# Mutating a minibinder against an RrF2 family regulator

The target is an RrF2 family transcriptional regulator from Thomasclavelia ramosa.

Target sequence: MNLKMSTCYAIRIIIYLSEKECLISSKELSKKLIIPQGYLFKVLKILQDKDFVDSYIGAGGGFILKKDPRDIVVFDIVDATEISERANNWLENREYQENQVAAINKARCFYTQLQVCVDDMLKRMTVQDLIEIGAD

Starting binder sequence: DDEDSEEFDYEMRLMEQKLKAAIEALRNGGSLSPEVVIDLLTIFFALEKYFEKNIENITEEQIEQMARILELFQELASL

Computed backbone of the complex, before any changes:
Amino acid sequence: MNLKMSTCYAIRIIIYLSEKECLISSKELSKKLIIPQGYLFKVLKILQDKDFVDSYIGAGGGFILKKDPRDIVVFDIVDATEISERANNWLENREYQENQVAAINKARCFYTQLQVCVDDMLKRMTVQDLIEIGAD
Amino acid sequence: DDEDSEEFDYEMRLMEQKLKAAIEALRNGGSLSPEVVIDLLTIFFALEKYFEKNIENITEEQIEQMARILELFQELASL
Repeated sequence: MNLKMSTCYAIRIIIYLSEKECLISSKELSKKLIIPQGYLFKVLKILQDKDFVDSYIGAGGGFILKKDPRDIVVFDIVDATEISERANNWLENREYQENQVAAINKARCFYTQLQVCVDDMLKRMTVQDLIEIGAD
Repeated sequence: DDEDSEEFDYEMRLMEQKLKAAIEALRNGGSLSPEVVIDLLTIFFALEKYFEKNIENITEEQIEQMARILELFQELASL
């Protein structure tokens, strides 16, 4: 959950920055999106390293979207924020009883297929698509 | 265990409801809102946490629920 929460926060940050089209302070992002500042800076660092966001230091500084929302595929945000684990690695490191193996393999297969479906859906969406849905 | 299974059932029913609503909206000429996309992702990640803790206790009923959810996602993706 904690690592995947960074993905949800990243999407919220990028949508918010896309809608404002101006420099937004970390204080405003933390307050408006209800994200603890320590966690917010972790996510912003990832987004900056992947060229989604620029940062400016000093008084009146903050963060602004670097890319056009029409050029940001939603999947690229998910991919950038999933730094250490894809879902199924934790399933492979356990000893199981023989009578459990069939059900566990069905669950692994289901989760893998679901993940592919979700990823494919997100690969066809841009941030602009999400913003336009709310407008018109 | 029973508490985790009840949470799983709730999350699966919620995901099913949201997927069906999203499919209906698209078929009627509507669109997916950012809130719906984020809700679906949040539920997807909650399911991952459940599997991480509880894979050894997965029931046949839960496998059937997963199959229904997968079918709904595939239908949504086709629109």

Every structure and every effect on binding described here comes from computation rather than experiment.

## Candidate 1: E52S

E52S leaves the ranking about where it was, so the starting design remains the parent sequence. In the binder's second helix, serine rests against target Trp90 as glutamate did and adds a backbone hydrogen bond to target Arg94. A negative charge here appears dispensable.

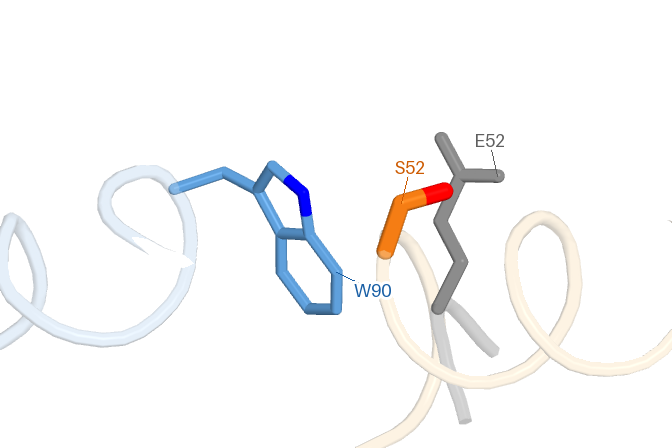
E52S beside target Trp90, with the old side chain gray, the new one orange and the target residue blue. Each close-up shows one of several predicted models, with close polar atoms joined by dashes; some don't hold up in repeat predictions, and the text doesn't count them.

## Candidate 2: E48Y/F51Y

The E48Y/F51Y candidate ranks lower and is discarded. In the parent's second helix, Glu48 forms a salt bridge with target Lys4 and a hydrogen bond with Tyr111, while Phe51 nestles among the target's aromatic Trp90, Phe110 and Tyr111. Neither new tyrosine can be placed reliably, leaving the cause uncertain.

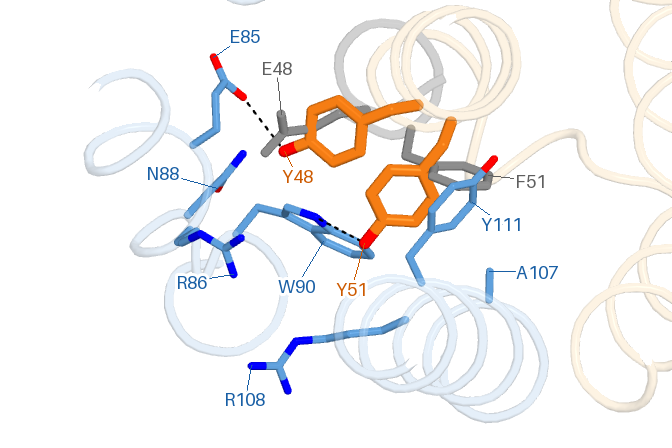
E48Y/F51Y with target residues including Glu85, Trp90 and Tyr111.

## Candidate 3: I38E/E48R

I38E/E48R brings a predicted gain and becomes the parent sequence. Binder Ile38 lay against target Ile11; Glu38 instead meets Cys8 and forms a salt bridge with Arg12. Binder Arg48 keeps contact with target Tyr111 but pairs with Glu82 in place of Lys4. The new charge pairs plausibly outweigh repulsion between Arg48 and target Arg86, although neither mutation can be credited alone.

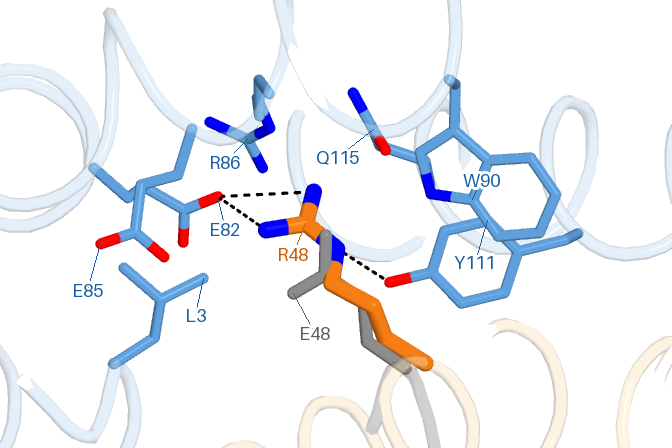
E48R with target residues including Glu82, Arg86 and Tyr111.

## Candidate 4: T42I

Predicted binding hardly changes with T42I, and the parent stands. On the second helix, isoleucine preserves threonine's contact with target Lys4 and also reaches Cys8, but the extra nonpolar surface brings no evident benefit.

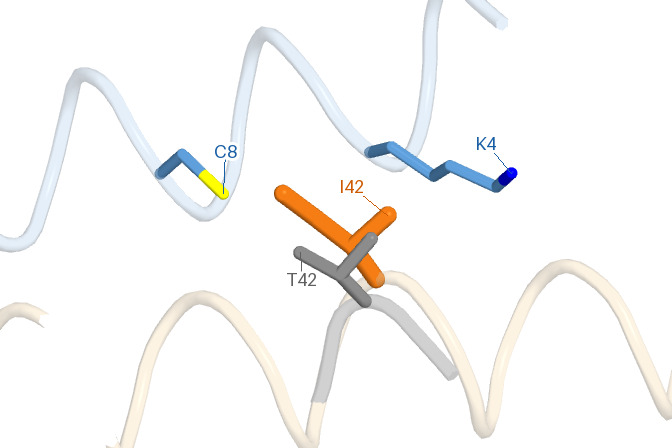
T42I beside target Lys4 and Cys8.

## Candidate 5: P34A

P34A ranks level with the parent and is set aside. Proline, early in the binder's second helix, sits against target Ile15 and Leu130, which the smaller alanine only grazes. Close packing here seems unnecessary.

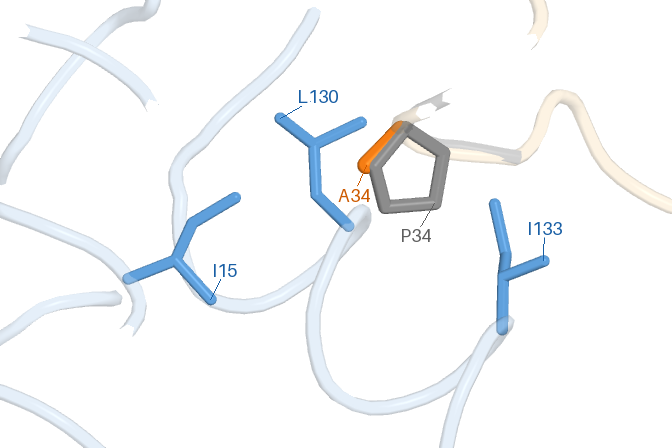
P34A with target Ile15, Leu130 and Ile133.

## Candidate 6: F44P

F44P makes little predicted difference and is not retained. Binder Phe44 covers target Tyr111, Leu114, Gln115 and Val118, and proline reaches all but Val118. Proline usually strains a helix, so this tolerance is surprising. Adjustments elsewhere, including binder Leu41 meeting target Leu122, may compensate.

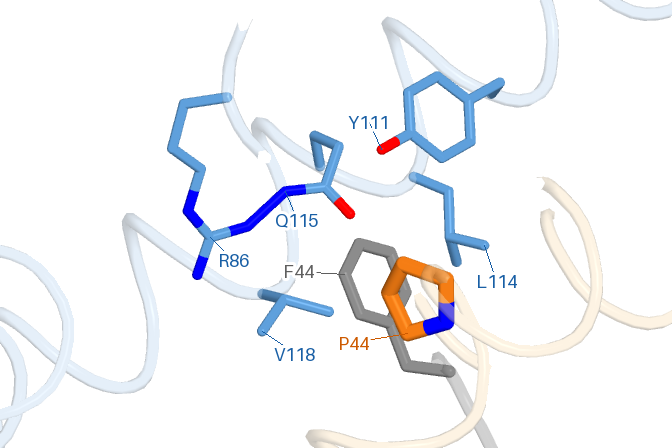
F44P with target Arg86, Tyr111, Leu114, Gln115 and Val118.

## Candidate 7: L32M

With L32M the ranking holds steady, and the parent is kept. Leu32, in a binder loop, leans on target Met125; the flexible methionine also reaches Met121. Either hydrophobic side chain appears to suit this nonpolar patch.

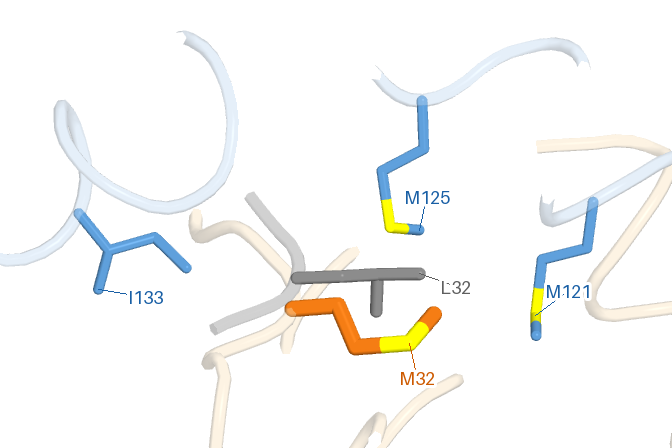
L32M with target Met121, Met125 and Ile133.

## Candidate 8: F44D/L47K

F44D/L47K is predicted to bind worse and is dropped. Binder Asp44 forms a salt bridge with target Lys4, abandoning the patch around Leu114 and Val118 that phenylalanine covered. Binder position 47 makes only glancing contact before and after. Lost hydrophobic packing is a likely cost, as is the broken bridge between binder Arg48 and target Glu82, but the two mutations' effects cannot be separated.

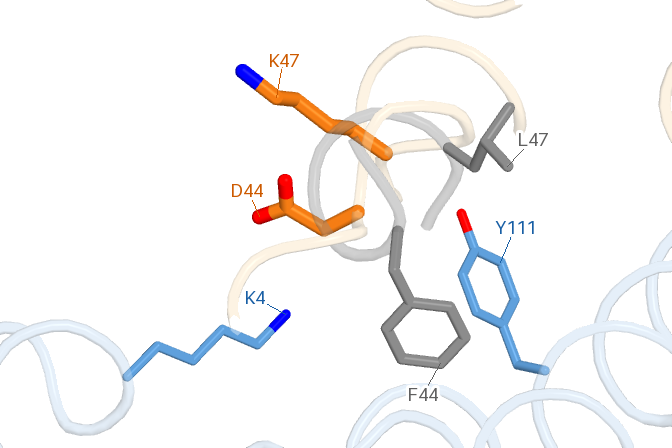
F44D/L47K with target Lys4 and Tyr111, the old binder overlaid on the new pose.

## Candidate 9: A67G/Q74K

A67G/Q74K, in the third helix, gives neither a predicted gain nor a loss, so the parent stays. Glycine skims target Phe110 much as alanine did. Binder Lys74 exchanges glutamine's packing against target Cys117 for a hydrogen bond to Gln113, possibly an even trade.

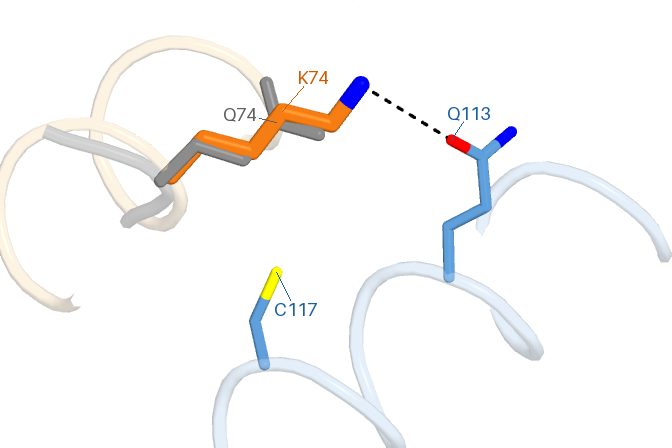
Q74K beside target Gln113 and Cys117.

## Candidate 10: F44W

F44W ranks higher and is carried forward. Tryptophan retains phenylalanine's contacts with target Tyr111, Leu114, Gln115 and Val118 and adds a hydrogen bond to Gln115. Nearby, binder Leu40 and Leu41 settle against target Met121 and Leu122, respectively. A broad ring bearing a hydrogen bond donor plausibly suits this hydrophobic patch with its polar edge.

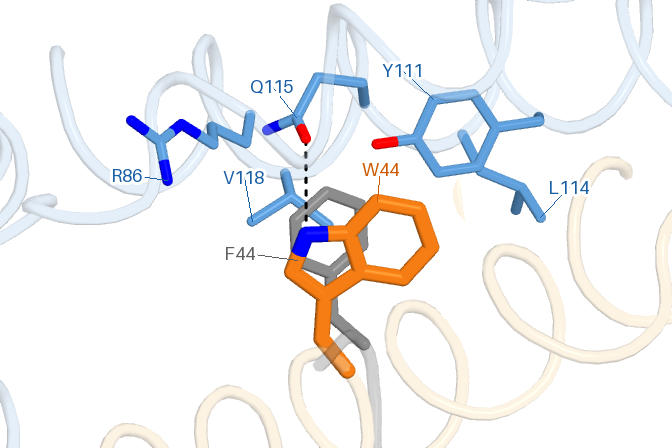
F44W with target Arg86, Tyr111, Leu114, Gln115 and Val118.

## Candidate 11: P34A

Made on the parent containing Trp44, P34A is predicted to bind better and is kept. Proline here contacts target Ile15, Leu130, Ile133 and Gly134, whereas alanine merely brushes Ile15 and Leu130. These contacts do not explain the gain. Since the same mutation was neutral in candidate 5, its effect may depend on the surrounding sequence.

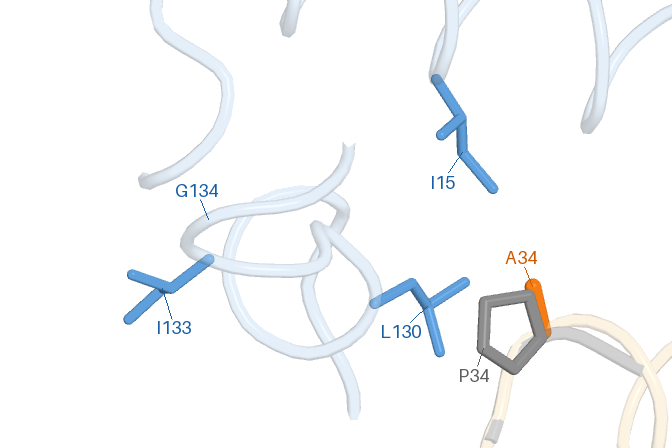
P34A with target Ile15, Leu130, Ile133 and Gly134.

## Candidate 12: E52D/I55D

The E52D/I55D candidate roughly ties with the parent and is not adopted. The shorter Asp52 loses contact with target Trp90. In the following binder loop, Asp55 gives up isoleucine's packing against target Trp90, Leu91, Ala107 and Arg108 for a salt bridge to Arg108. That charge pair may offset the lost packing.

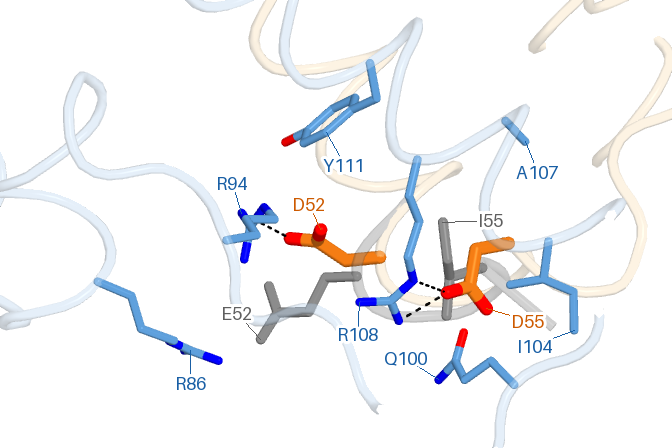
E52D/I55D with target residues including Arg94, Arg108 and Tyr111.

## Candidate 13: E38K/E56P

E38K/E56P produces a large predicted loss and is rejected. Binder Lys38 loses glutamate's contact with target Cys8 and its bridge to Arg12, which would repel a lysine. In the loop, Pro56 only skirts the target, where glutamate lay against Tyr96 and Ile104. The hydrogen bond from binder Trp44 also disappears. Charge reversal is a plausible cause, though proline may contribute.

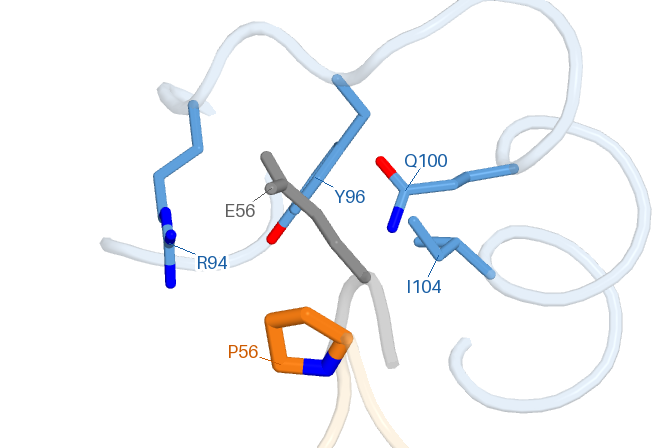
E56P with target Arg94, Tyr96, Gln100 and Ile104.

## Candidate 14: L32R

L32R ranks lower, so leucine stays. Arginine keeps contact with target Met125 but loses Met121, as does binder Leu40, and binder Trp44 loses its hydrogen bond to target Gln115. Given that methionine was tolerated, this patch seems to prefer a nonpolar partner to a charged one.

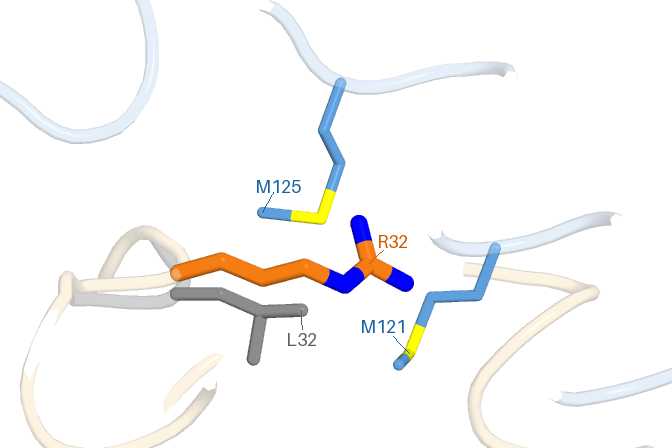
L32R beside target Met121 and Met125.

## Candidate 15: F45H/E52K

F45H/E52K yields a predicted gain, and both mutations enter the parent sequence. Binder Phe45 pressed against target Lys4, Thr7 and Glu82, while histidine lightly touches Asn2 and Glu85. Binder Lys52 maintains the contact with target Trp90. Removing a hydrophobic ring from polar surroundings could help, as could placing a cation near tryptophan, but neither effect is isolated.

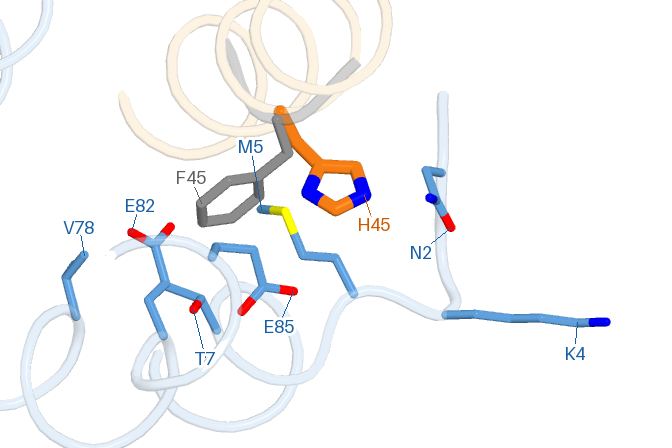
F45H with target residues including Asn2, Lys4, Thr7, Glu82 and Glu85.

## Candidate 16: E38D/D39Q

With E38D/D39Q the binder is predicted to bind far worse, and the parent is retained. Asp38 keeps the negative charge but loses the bridge to target Arg12 and scarcely reaches Cys8. Binder position 39 has no consistent target contact in either form. Aspartate, one methylene shorter than glutamate, probably lacks the reach, although an indirect effect of D39Q remains possible.

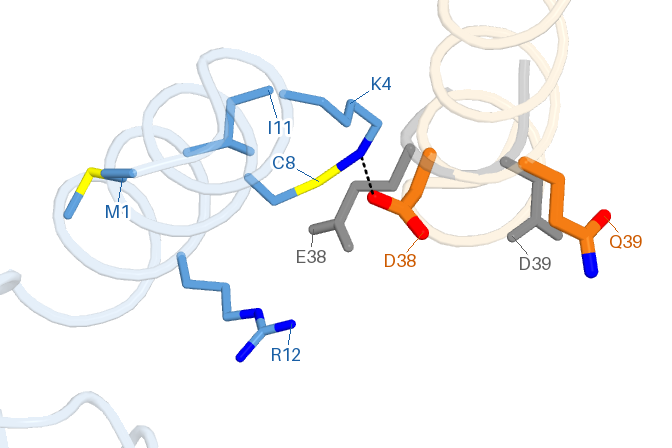
E38D/D39Q with target residues including Cys8, Ile11 and Arg12.

## The final design: P34A/I38E/F44W/F45H/E48R/E52K

Candidate 15 is the best overall. It ranks far higher than the starting design, and its interface is predicted with confidence.

Final binder sequence: DDEDSEEFDYEMRLMEQKLKAAIEALRNGGSLSAEVVEDLLTIWHALRKYFKKNIENITEEQIEQMARILELFQELASL

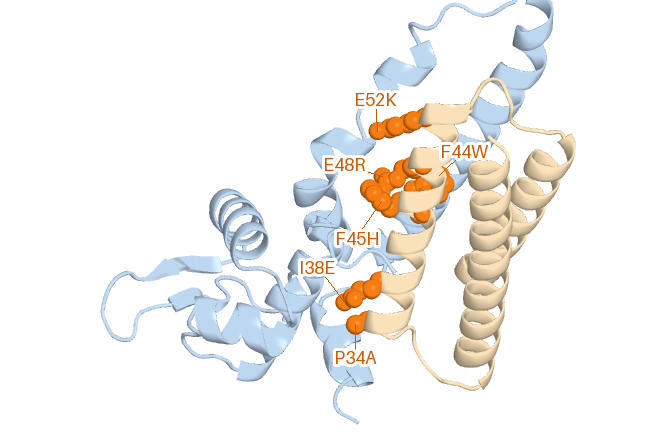
The final complex, with the target pale blue, the binder pale orange and side chains that differ from the start as orange spheres.

## What this target wants from a binder

The predictions favor a broad hydrophobic face supported by well-placed charges. Binder Leu32, Val37, Leu40 and Leu41 cover the region around target Met121, Leu122 and Met125. Binder Phe51 and Ile55 meet target Trp90, while Met66, Leu70 and Phe73 of the third helix line the surface formed by target Phe110, Leu114 and Val118. At binder position 44, the favored residue is tryptophan, which combines packing with a hydrogen bond to target Gln115.

The favored charges, introduced together, are glutamate at binder position 38, reaching target Arg12, and arginine at 48, paired with target Glu82. In this setting the predictions also prefer a small alanine at binder position 34, and histidine at 45 together with lysine at 52.

The predictions argue against arginine at binder position 32, tyrosines at both 48 and 51, and the charged pair Asp44 and Lys47. Above all, they discourage shortening Glu38 or reversing its charge: each change, made alongside another mutation, accompanies a large predicted loss.